# Exploring changes to a minibinder for an FHIPEP protein

The target is an FHIPEP family type III secretion protein from Pseudomonadota.

Target sequence: AQQLLDQHTKQSPKLIEDLIPGVISLTTLHKVLQNLLSERVPIRDMRTIIVTLAEYATPQSDADELTARVRARLSRAITQQWVPGDDDIQIIGLDMSLEQLLVQATQSGSAIEPGIAENLMKQTEQALQHQEALGAPPVLLVNPALRLMLSRYLRRIFPQLAVLSSQEINTQRN

Starting binder: MRRTDEILEELWELFMEFFKLYEKEYEEDGRPRTEEERRRFEELEQEIKELLAEFLRREAEEN

Here is the predicted structure of the unmutated complex.
């Protein structure tokens, strides 16, 4: 009877209520895990993932915000994955002027202008070719405000690219 | 009394089964869940909630 009442009262169109009342839903956790896996972030450290979600999740949090929090807490694993060791490893960065234009577009909610998008794609392709010639990792380091948008935009064209932010990589090299 | 590592291992297994059933209903399959699948989905949801609560309680005690 109690389980039937719970099913009836808690079964919404989403079908998943909070796993921990007011903190985490299974839908949110599933989306965070999907986000991490889609960008090849290791999820072996489930403890860190769950604890981070319990610490930061609110009813207003969306999965993208929580994913960013989790990625920051997984920074050591992410750094080890892409920049192992402390050797002189080259990482791609954006021109400062291009980065500022992209931040402006993101803040205004505007679509990226075609000329800016063309420039971004051209620079990314050239940088990836350079990294390949050096045997360096295909890692683009960007402002945290740009990471998700650039990752989704660029990885459709360059699936090998990893787009990381300063919050996720802890290296003093170059 | 379980160790938190053992709880996490069980949670992982339950999550994988739960997500497989969840995606079947909400993604691309289009096929209605059978009665057995619906019942299992509800059982998994409850088990996951209980284990997650236990894990977080113990984790808080260790801090």
């Amino acid at each position: 009877a109690q389980q039937l009442l719970d099913q009836h009262t808690k079964q919404s169109p989403k079908l998943i209520e909070d796993l921990i009342p007011g903190v985490i839903s299974l839908t949110t956790l599933h989306k965070v895990l999907q986000n991490l896996l889609s960008e090849r972030v290791p999820i072996r450290d489930m403890r860190t993932i769950i604890v981070t979600l319990a610490e930061y999740a609110t009813p207003q949090s969306d999965a993208d915000e929580l994913t960013a929090r989790v990625r920051a807490r997984l920074s050591r694993a992410i750094t080890q994955q892409w920049v192992p060791g402390d050797d002189d490893i080259q990482i791609i960065g954006l021109d400062m002027s291009l980065e500022q234009l992209l931040v402006q577009a993101t803040q205004s909610g505007s679509a990226i202008e075609p000329g800016i998008a063309e420039n971004l794609m051209k620079q990314t392709e050239q940088a990836l070719q350079h990294q390949e010639a050096l045997g360096a990792p295909p890692v683009l380091l960007v402002n945290p405000a740009l990471r998700l948008m650039l990752s989704r935009y660029l990885r459709r064209i360059f699936p090998q690219l990893a787009v990381l932010s300063s919050q996720e990589i802890n290296t003093q090299r170059n | 009394m379980r160790r938190t590592d053992e709880i996490l291992e069980e949670l992982w297994e339950l999550f994988m089964e739960f997500f497989k059933l969840y995606e079947k209903e909400y993604e691309e399959d289009g096929r209605p869940r059978t009665e057995e699948e619906r019942r299992r989905f509800e059982e998994l949801e409850q088990e996951i909630k209980e284990l997650l609560a236990e894990f977080l309680r113990r984790e808080a005690e260790e801090n």

Every structure here is predicted, and every binding outcome is computed from those structures rather than measured.

## Round 1: F15Y+F18T+Y26N+E42R

Problem: Is this variant predicted to bind more tightly than the reference, meaning the best design so far (here the starting binder)?

Solution: No, less tightly. In the reference, binder F15 lies against target L29 and binder F18 against target L26, while binder Y26 and E42 lack steady contacts. The variant cannot be placed reliably, but more polar side chains may fit these leucines less well.

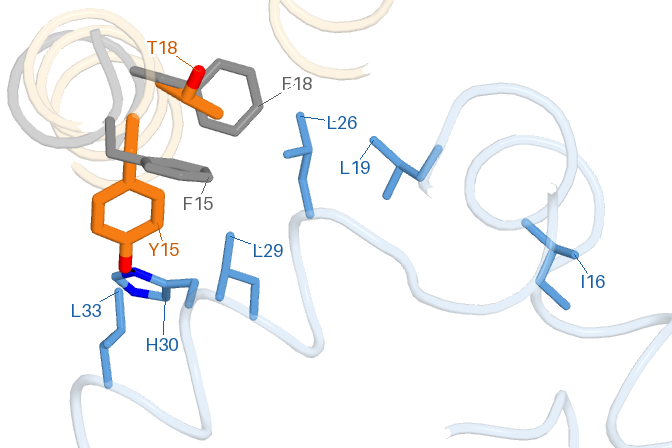
F15Y+F18T near target L26 and L29, with old side chains gray, new ones orange and target residues blue. Only one of the repeated predictions is pictured each time, with dashes for its possible hydrogen bonds; the text counts only contacts that most of the models share.

## Round 2: F41L+K49R+F55I

Problem: Up, down or flat: predicted binding after F41L+K49R+F55I?

Solution: Down. Beforehand, binder F41 grazes target L15, binder K49 rests on target L19, and binder F55 spans target R47, I50 and V51. Isoleucine may cover that last patch less fully than a ring, though the new contacts are uncertain.

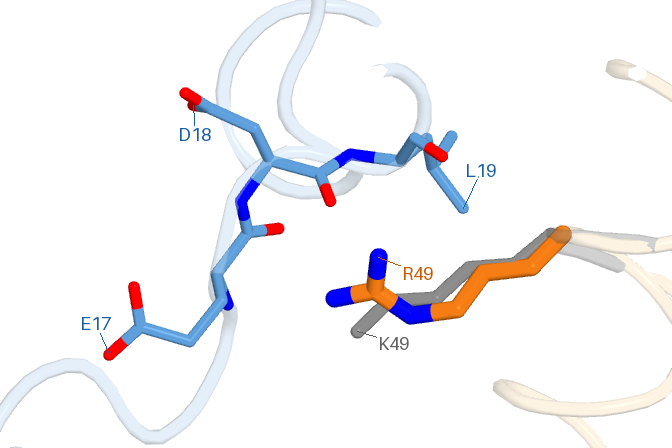
K49R overlaid on the reference pose, near target E17, D18 and L19.

## Round 3: F15Y+K49L+E59D

Problem: Weaker or stronger in the prediction: the binder with F15Y+K49L+E59D?

Solution: Weaker. Binder F15 and K49 originally meet target L29 and L19, and binder E59 forms a salt bridge with target R47. No dependable arrangement emerges for the variant. Aspartate keeps the charge but is one carbon shorter, so it may struggle to reach the arginine.

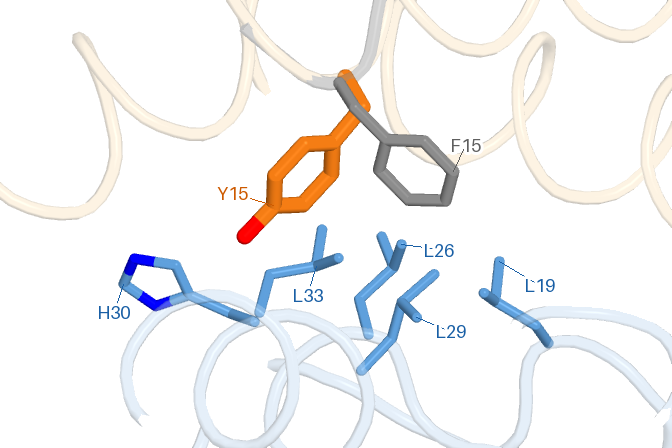
F15Y overlaid on the reference pose, near target L29 and L33.

## Round 4: L8A+E45I+L52V+L56G

Problem: Predict the effect of these changes on complex formation.

Solution: It is predicted to be strongly disfavored. The three binder leucines together cover target L19, I20, M46, R47, I50 and A54, while binder E45 touches target L26. Shrinking all three probably removes much hydrophobic contact, and glycine may loosen the helix, though the variant's placement is unresolved.

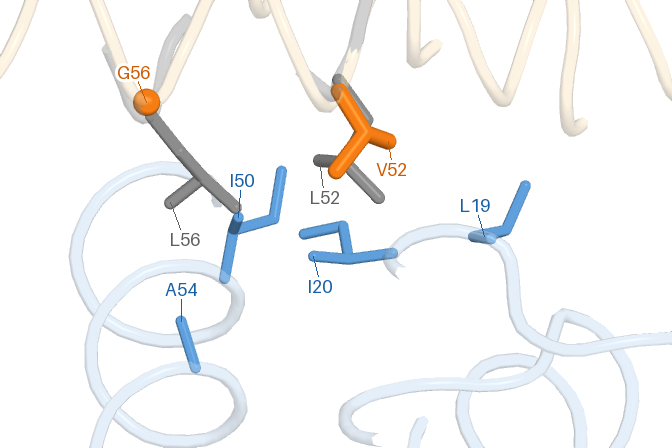
L52V+L56G overlaid on the reference pose, near target L19, I20, I50 and A54.

## Round 5: D5W+E42T+I48Y+L56F

Problem: Is this variant expected to bind more tightly than the reference?

Solution: No, much less tightly. Tryptophan cannot reproduce binder D5's salt bridge to target R47. Larger rings may also crowd target L19 and L26, where binder I48 sits, and target I20 and A54, where binder L56 sits. Without a trustworthy modelled complex, these explanations remain tentative.

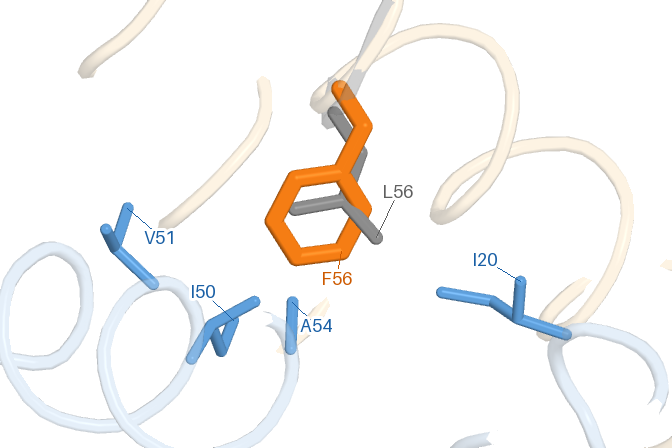
L56F overlaid on the reference pose, near target I20 and A54.

## Round 6: Y26M+R33K+F55Q

Problem: Does predicted binding go up, go down or stay flat?

Solution: Down. Binder Y26 and R33 have little contact to lose, which points toward F55Q. A polar amide plausibly suits target I50 and V51 less well than phenylalanine, although how this variant docks is unclear.

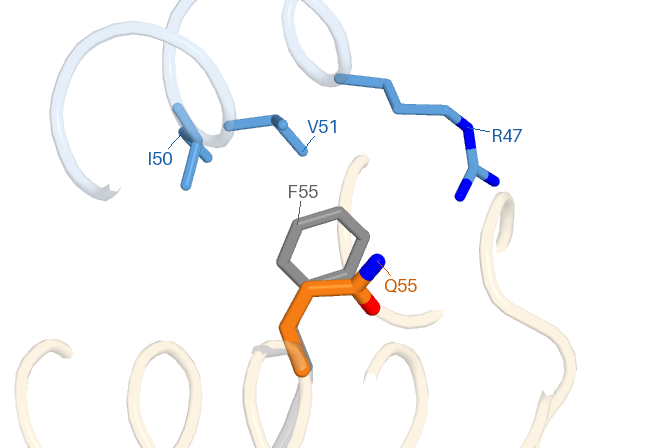
F55Q overlaid on the reference pose, near target R47, I50 and V51.

## Round 7: F18L+E25R+Y26R+F55Y

Problem: Weaker or stronger: modelled binding with these changes?

Solution: Much weaker. Binder position 18 gives up its ring beside target L26, and position 55 gains a hydroxyl near target I50 and V51. The arginines replace residues with no steady target contact. Poorer packing could be responsible, but there is no reliable pose to confirm it.

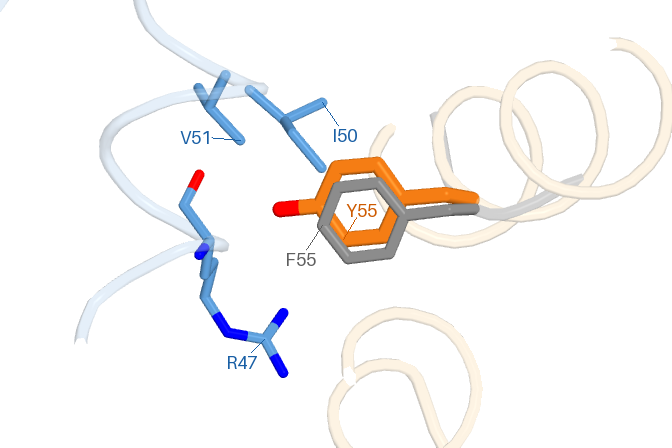
F55Y overlaid on the reference pose, near target R47, I50 and V51.

## Round 8: E23I+I48Q+F55Y

Problem: Predict how E23I+I48Q+F55Y affects complex formation.

Solution: It is predicted to be strongly disfavored. In the reference, binder E23 only brushes target H30 and Q34, whereas binder I48 nestles against target L19 and L26. I48Q and F55Y both add polarity at largely hydrophobic contacts, a likely cost even though the new geometry is unsettled.

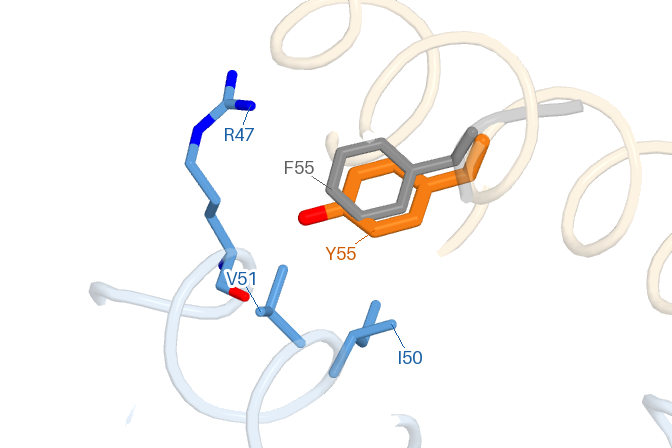
F55Y superimposed on the reference pose beside target R47, I50 and V51.

## Round 9: L8D+F18V+E45F

Problem: Does the prediction have this variant binding more tightly than the reference?

Solution: No, far less tightly. Binder L8 originally tucks against target M46 and R47, where burying a charge could be costly. F18V and E45F reshape two contacts with target L26. The variant finds no convincing placement, and the starting binder remains the reference.

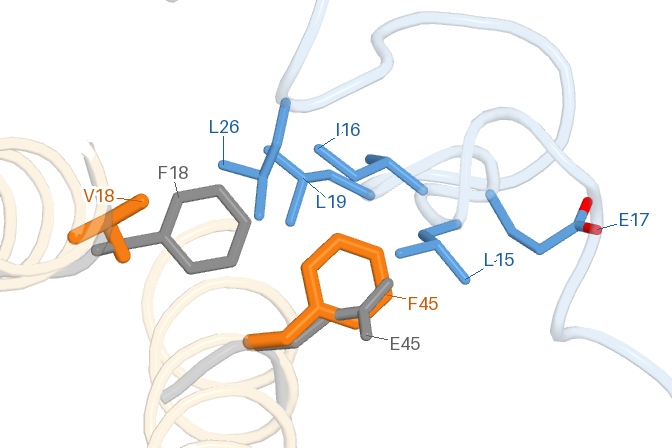
E45F+F18V overlaid on the reference pose, near target L19 and L26.

## Round 10: L8N+W12Y+F18Y+F19M

Problem: Up, down or flat: computed binding after these changes?

Solution: Up, by a large margin, and all four carry forward into the new reference. Binder N8 keeps leucine's contact with target M46 and adds hydrogen bonds to the backbone of target R44, M46 and R47. Its neutral amide can both donate and accept hydrogen bonds, which the alanine and aspartate side chains tried earlier cannot.

Binder Y12 meets target I43 and R44, where tryptophan meets I43 and M46. Binder Y18 keeps target L26 and adds H30, while the flexible binder M19 keeps target H30 and L33 and reaches L37. The binder shifts, its E9 gaining a salt bridge to target R44 and its L56 leaving target A54. The backbone bonds are an attractive explanation, but no change is tested alone.

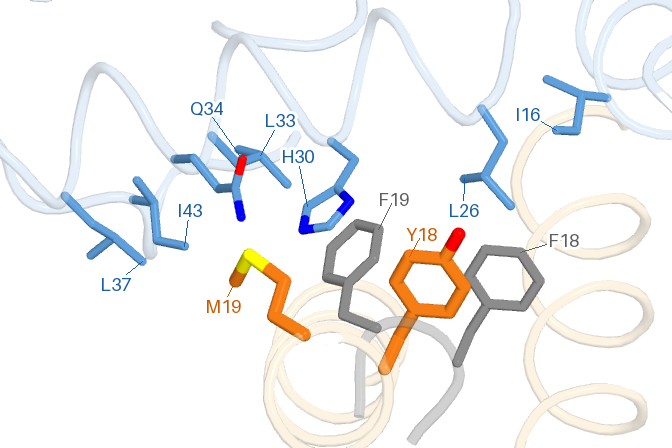
F19M+F18Y near target L26, H30, L33 and L37.

## Round 11: L11E+Y18W+L52F

Problem: Is the binder with L11E+Y18W+L52F predicted to be weaker or stronger?

Solution: Much weaker. L11E loses contact with target M46. The larger binder W18 adds target L29, and binder F52 trades that leucine for target L19, I20 and I24. However, the binder shifts, and its N8 loses the backbone bonds to target R44 and M46. The extra bulk may displace a more valuable anchor.

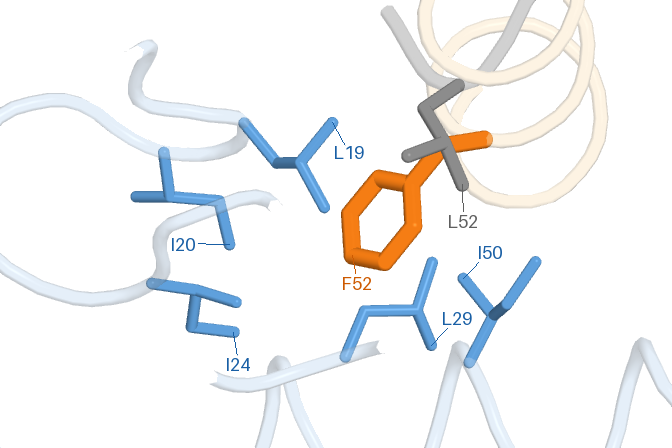
L52F among target L19, I20, I24, L29 and I50.

## Round 12: R33A+F55L+L56N+E59A

Problem: Predict what these changes do to complex formation.

Solution: It is predicted to be strongly disfavored. E59A removes the charge that pairs with target R47, F55L shrinks the cover over target R47 and I50, and L56N puts an amide where leucine meets target I20 and I50. The second helix probably loses its grip, though the resulting pose is uncertain.

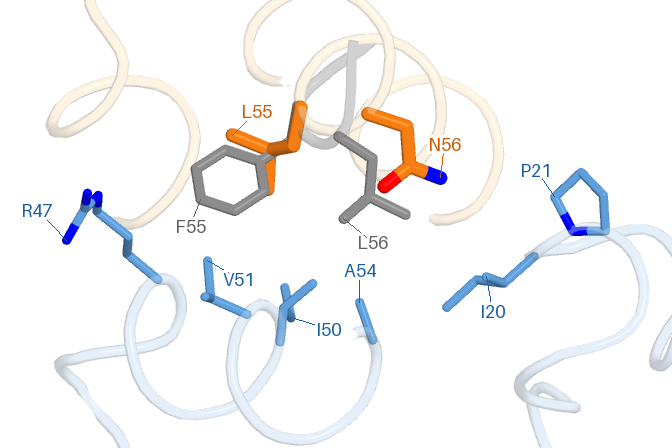
L56N+F55L overlaid on the reference pose, near target I20, R47 and I50.

## Round 13: L11S+E25Q+Y26F

Problem: Is tighter binding predicted for this variant than for the reference?

Solution: No, it is far looser. Binder S11 still touches target M46, and binder positions 25 and 26 have no steady contact before or after. Binder L56 loses target I50, but the contacts do not readily explain so large a drop.

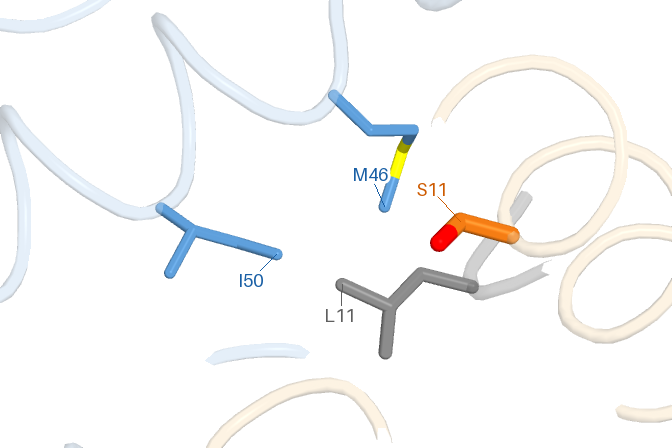
L11S beside target M46 and I50.

## Round 14: E25R+D29N+A53P

Problem: Up, down or flat: expected binding after E25R+D29N+A53P?

Solution: Roughly flat, so the reference stays. None of these binder positions steadily touches the target in either design. That may explain the tolerance, even though proline usually strains a helix.

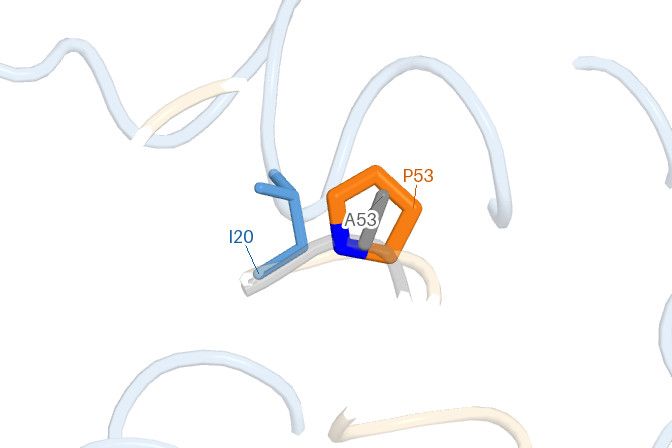
A53P near target I20, with the reference binder overlaid on the new pose.

## Round 15: F15L+R33N+E45Q

Problem: Weaker or stronger: predicted binding with F15L+R33N+E45Q?

Solution: Stronger, and all three join the reference. Binder L15 keeps phenylalanine's contacts with target L29, L33 and M46 but releases target L26. Binder Q45 rests on that leucine as glutamate does, and binder position 33 stays off the interface. Target M46 now meets binder Y12 in place of L11. A snugger fit at 15 or the loss of charge at 45 might help, but their effects cannot be separated.

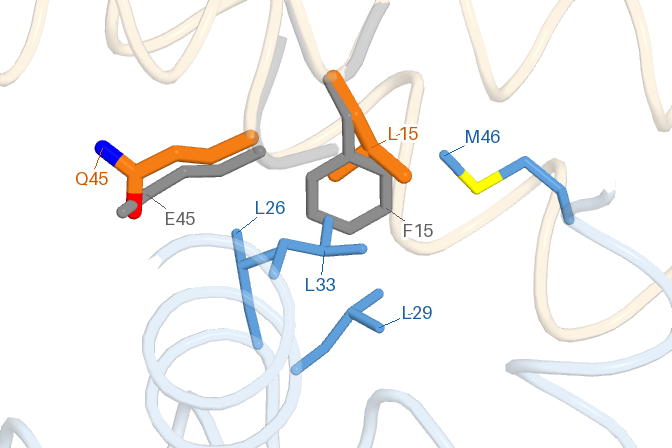
F15L+E45Q near target L26, L29, L33 and M46.

## Round 16: T4G+D5S+Y12S+E59Q

Problem: Predict how complex formation responds to these changes.

Solution: It is predicted to be strongly disfavored. Target R47 loses its hydrogen bonds from binder T4 and its salt bridges with D5 and E59, although binder Q59 offers a hydrogen bond. Binder S12 scarcely reaches target I43, R44 and M46, which tyrosine covers. New contacts from binder L11 and M19 apparently cannot compensate.

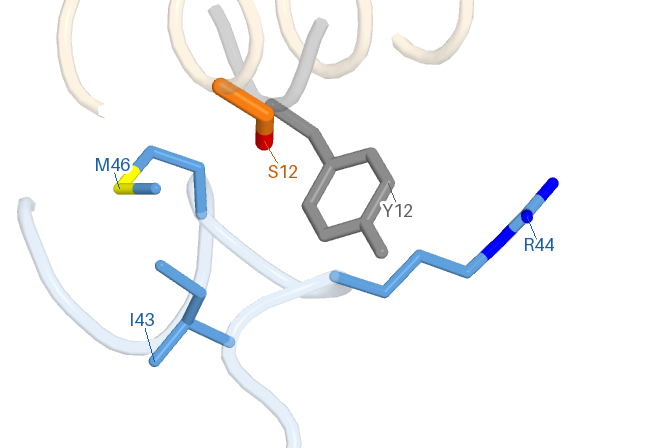
Y12S beside target I43, R44 and M46.

## Round 17: Y22L+L52Q+L56M+E59L

Problem: Is this variant modelled to bind more tightly than the reference?

Solution: No, much less tightly. The binder docks differently, with its L22 reaching target L33 and L37 as well as H30. Binder Q52 leaves target L29 and I50 to hydrogen bond with the target P21 backbone, binder M56 leaves target I50, and E59L loses target R47 and V51. The second helix seems to need its hydrophobic face and charge pairing to stay seated.

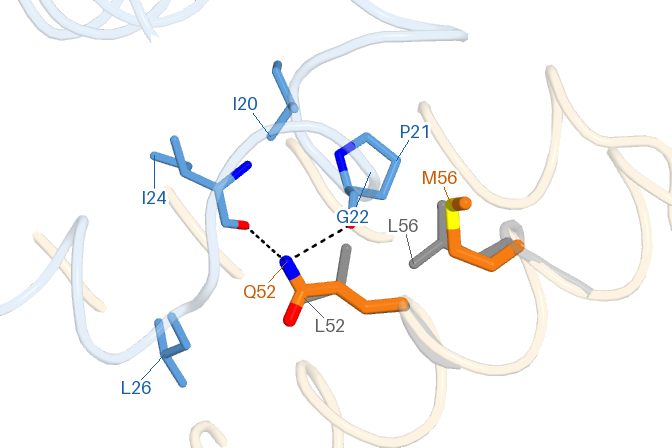
L52Q+L56M near target P21 and G22, with the reference binder overlaid on the new pose.

## Round 18: R2F+E9R+Y12N+F55M

Problem: Up, down or flat: modelled binding after these changes?

Solution: Down. R2F removes a like charge near target R47, and binder M55 retains target R47 and I50. E9R ends a faint contact with target R44, while Y12N trades some packing for a bond to the target I43 backbone. As the binder shifts, its T4 hydrogen bond and D5 salt bridge to target R47 break, perhaps outweighing a new bridge from binder E62.

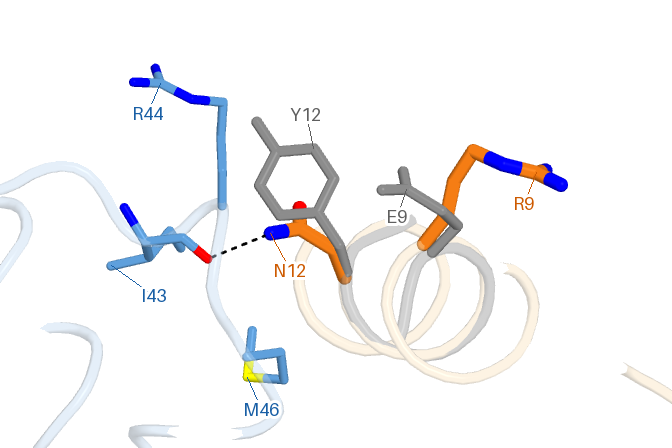
Y12N+E9R near target I43, R44 and M46.

## Round 19: D5K+L15V+L56A

Problem: Weaker or stronger: computed binding with D5K+L15V+L56A?

Solution: Much weaker. D5K reverses a charge and loses the salt bridge to target R47. The smaller binder V15 and A56 no longer reach target L29 and I50, respectively. The pose shifts and binder T4 loses a hydrogen bond to target R47, so several losses probably add up.

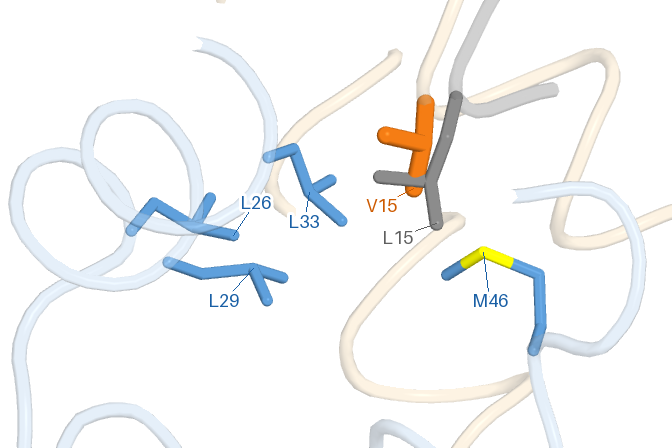
L15V near target L26, L29, L33 and M46.

## What this target wants from a binder

The best design combines L8N+W12Y+F18Y+F19M with F15L+R33N+E45Q. It has a confidently modelled interface and is predicted to bind far better than the start.

Final binder: MRRTDEINEELYELLMEYMKLYEKEYEEDGRPNTEEERRRFEELQQEIKELLAEFLRREAEEN

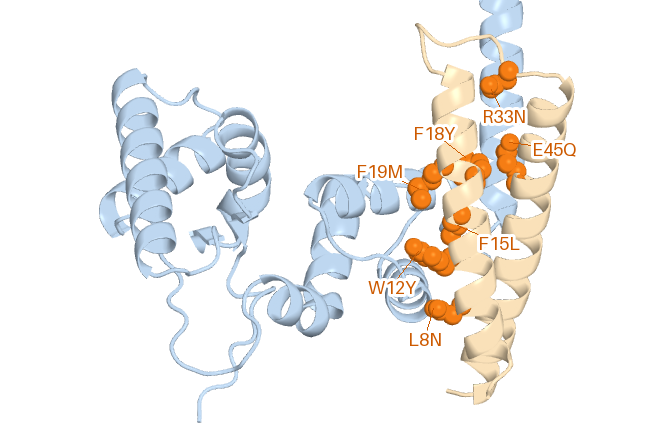
The final complex, with the target pale blue, the binder pale orange and side chains that differ from the start as orange spheres.

The predictions favor a polar anchor beside a hydrophobic face, although grouped changes leave each position's share uncertain. At the anchor, a neutral amide at binder position 8 bonds to the backbone of target R44, M46 and R47. Binder T4 and acids at 5 and 59 surround target R47, while an aromatic ring at binder position 12 covers target I43, R44 and M46.

Along target L26 to L37, the favored binder residues are leucine at 15, methionine at 19, tyrosines at 18 and 22, and glutamine at 45. Around target I50, they are the hydrophobic L52, F55 and L56.

The predictions argue against removing the acids around target R47, putting small or polar side chains at binder positions 52, 55 and 56, and adding bulk that may pull binder N8 off the target backbone.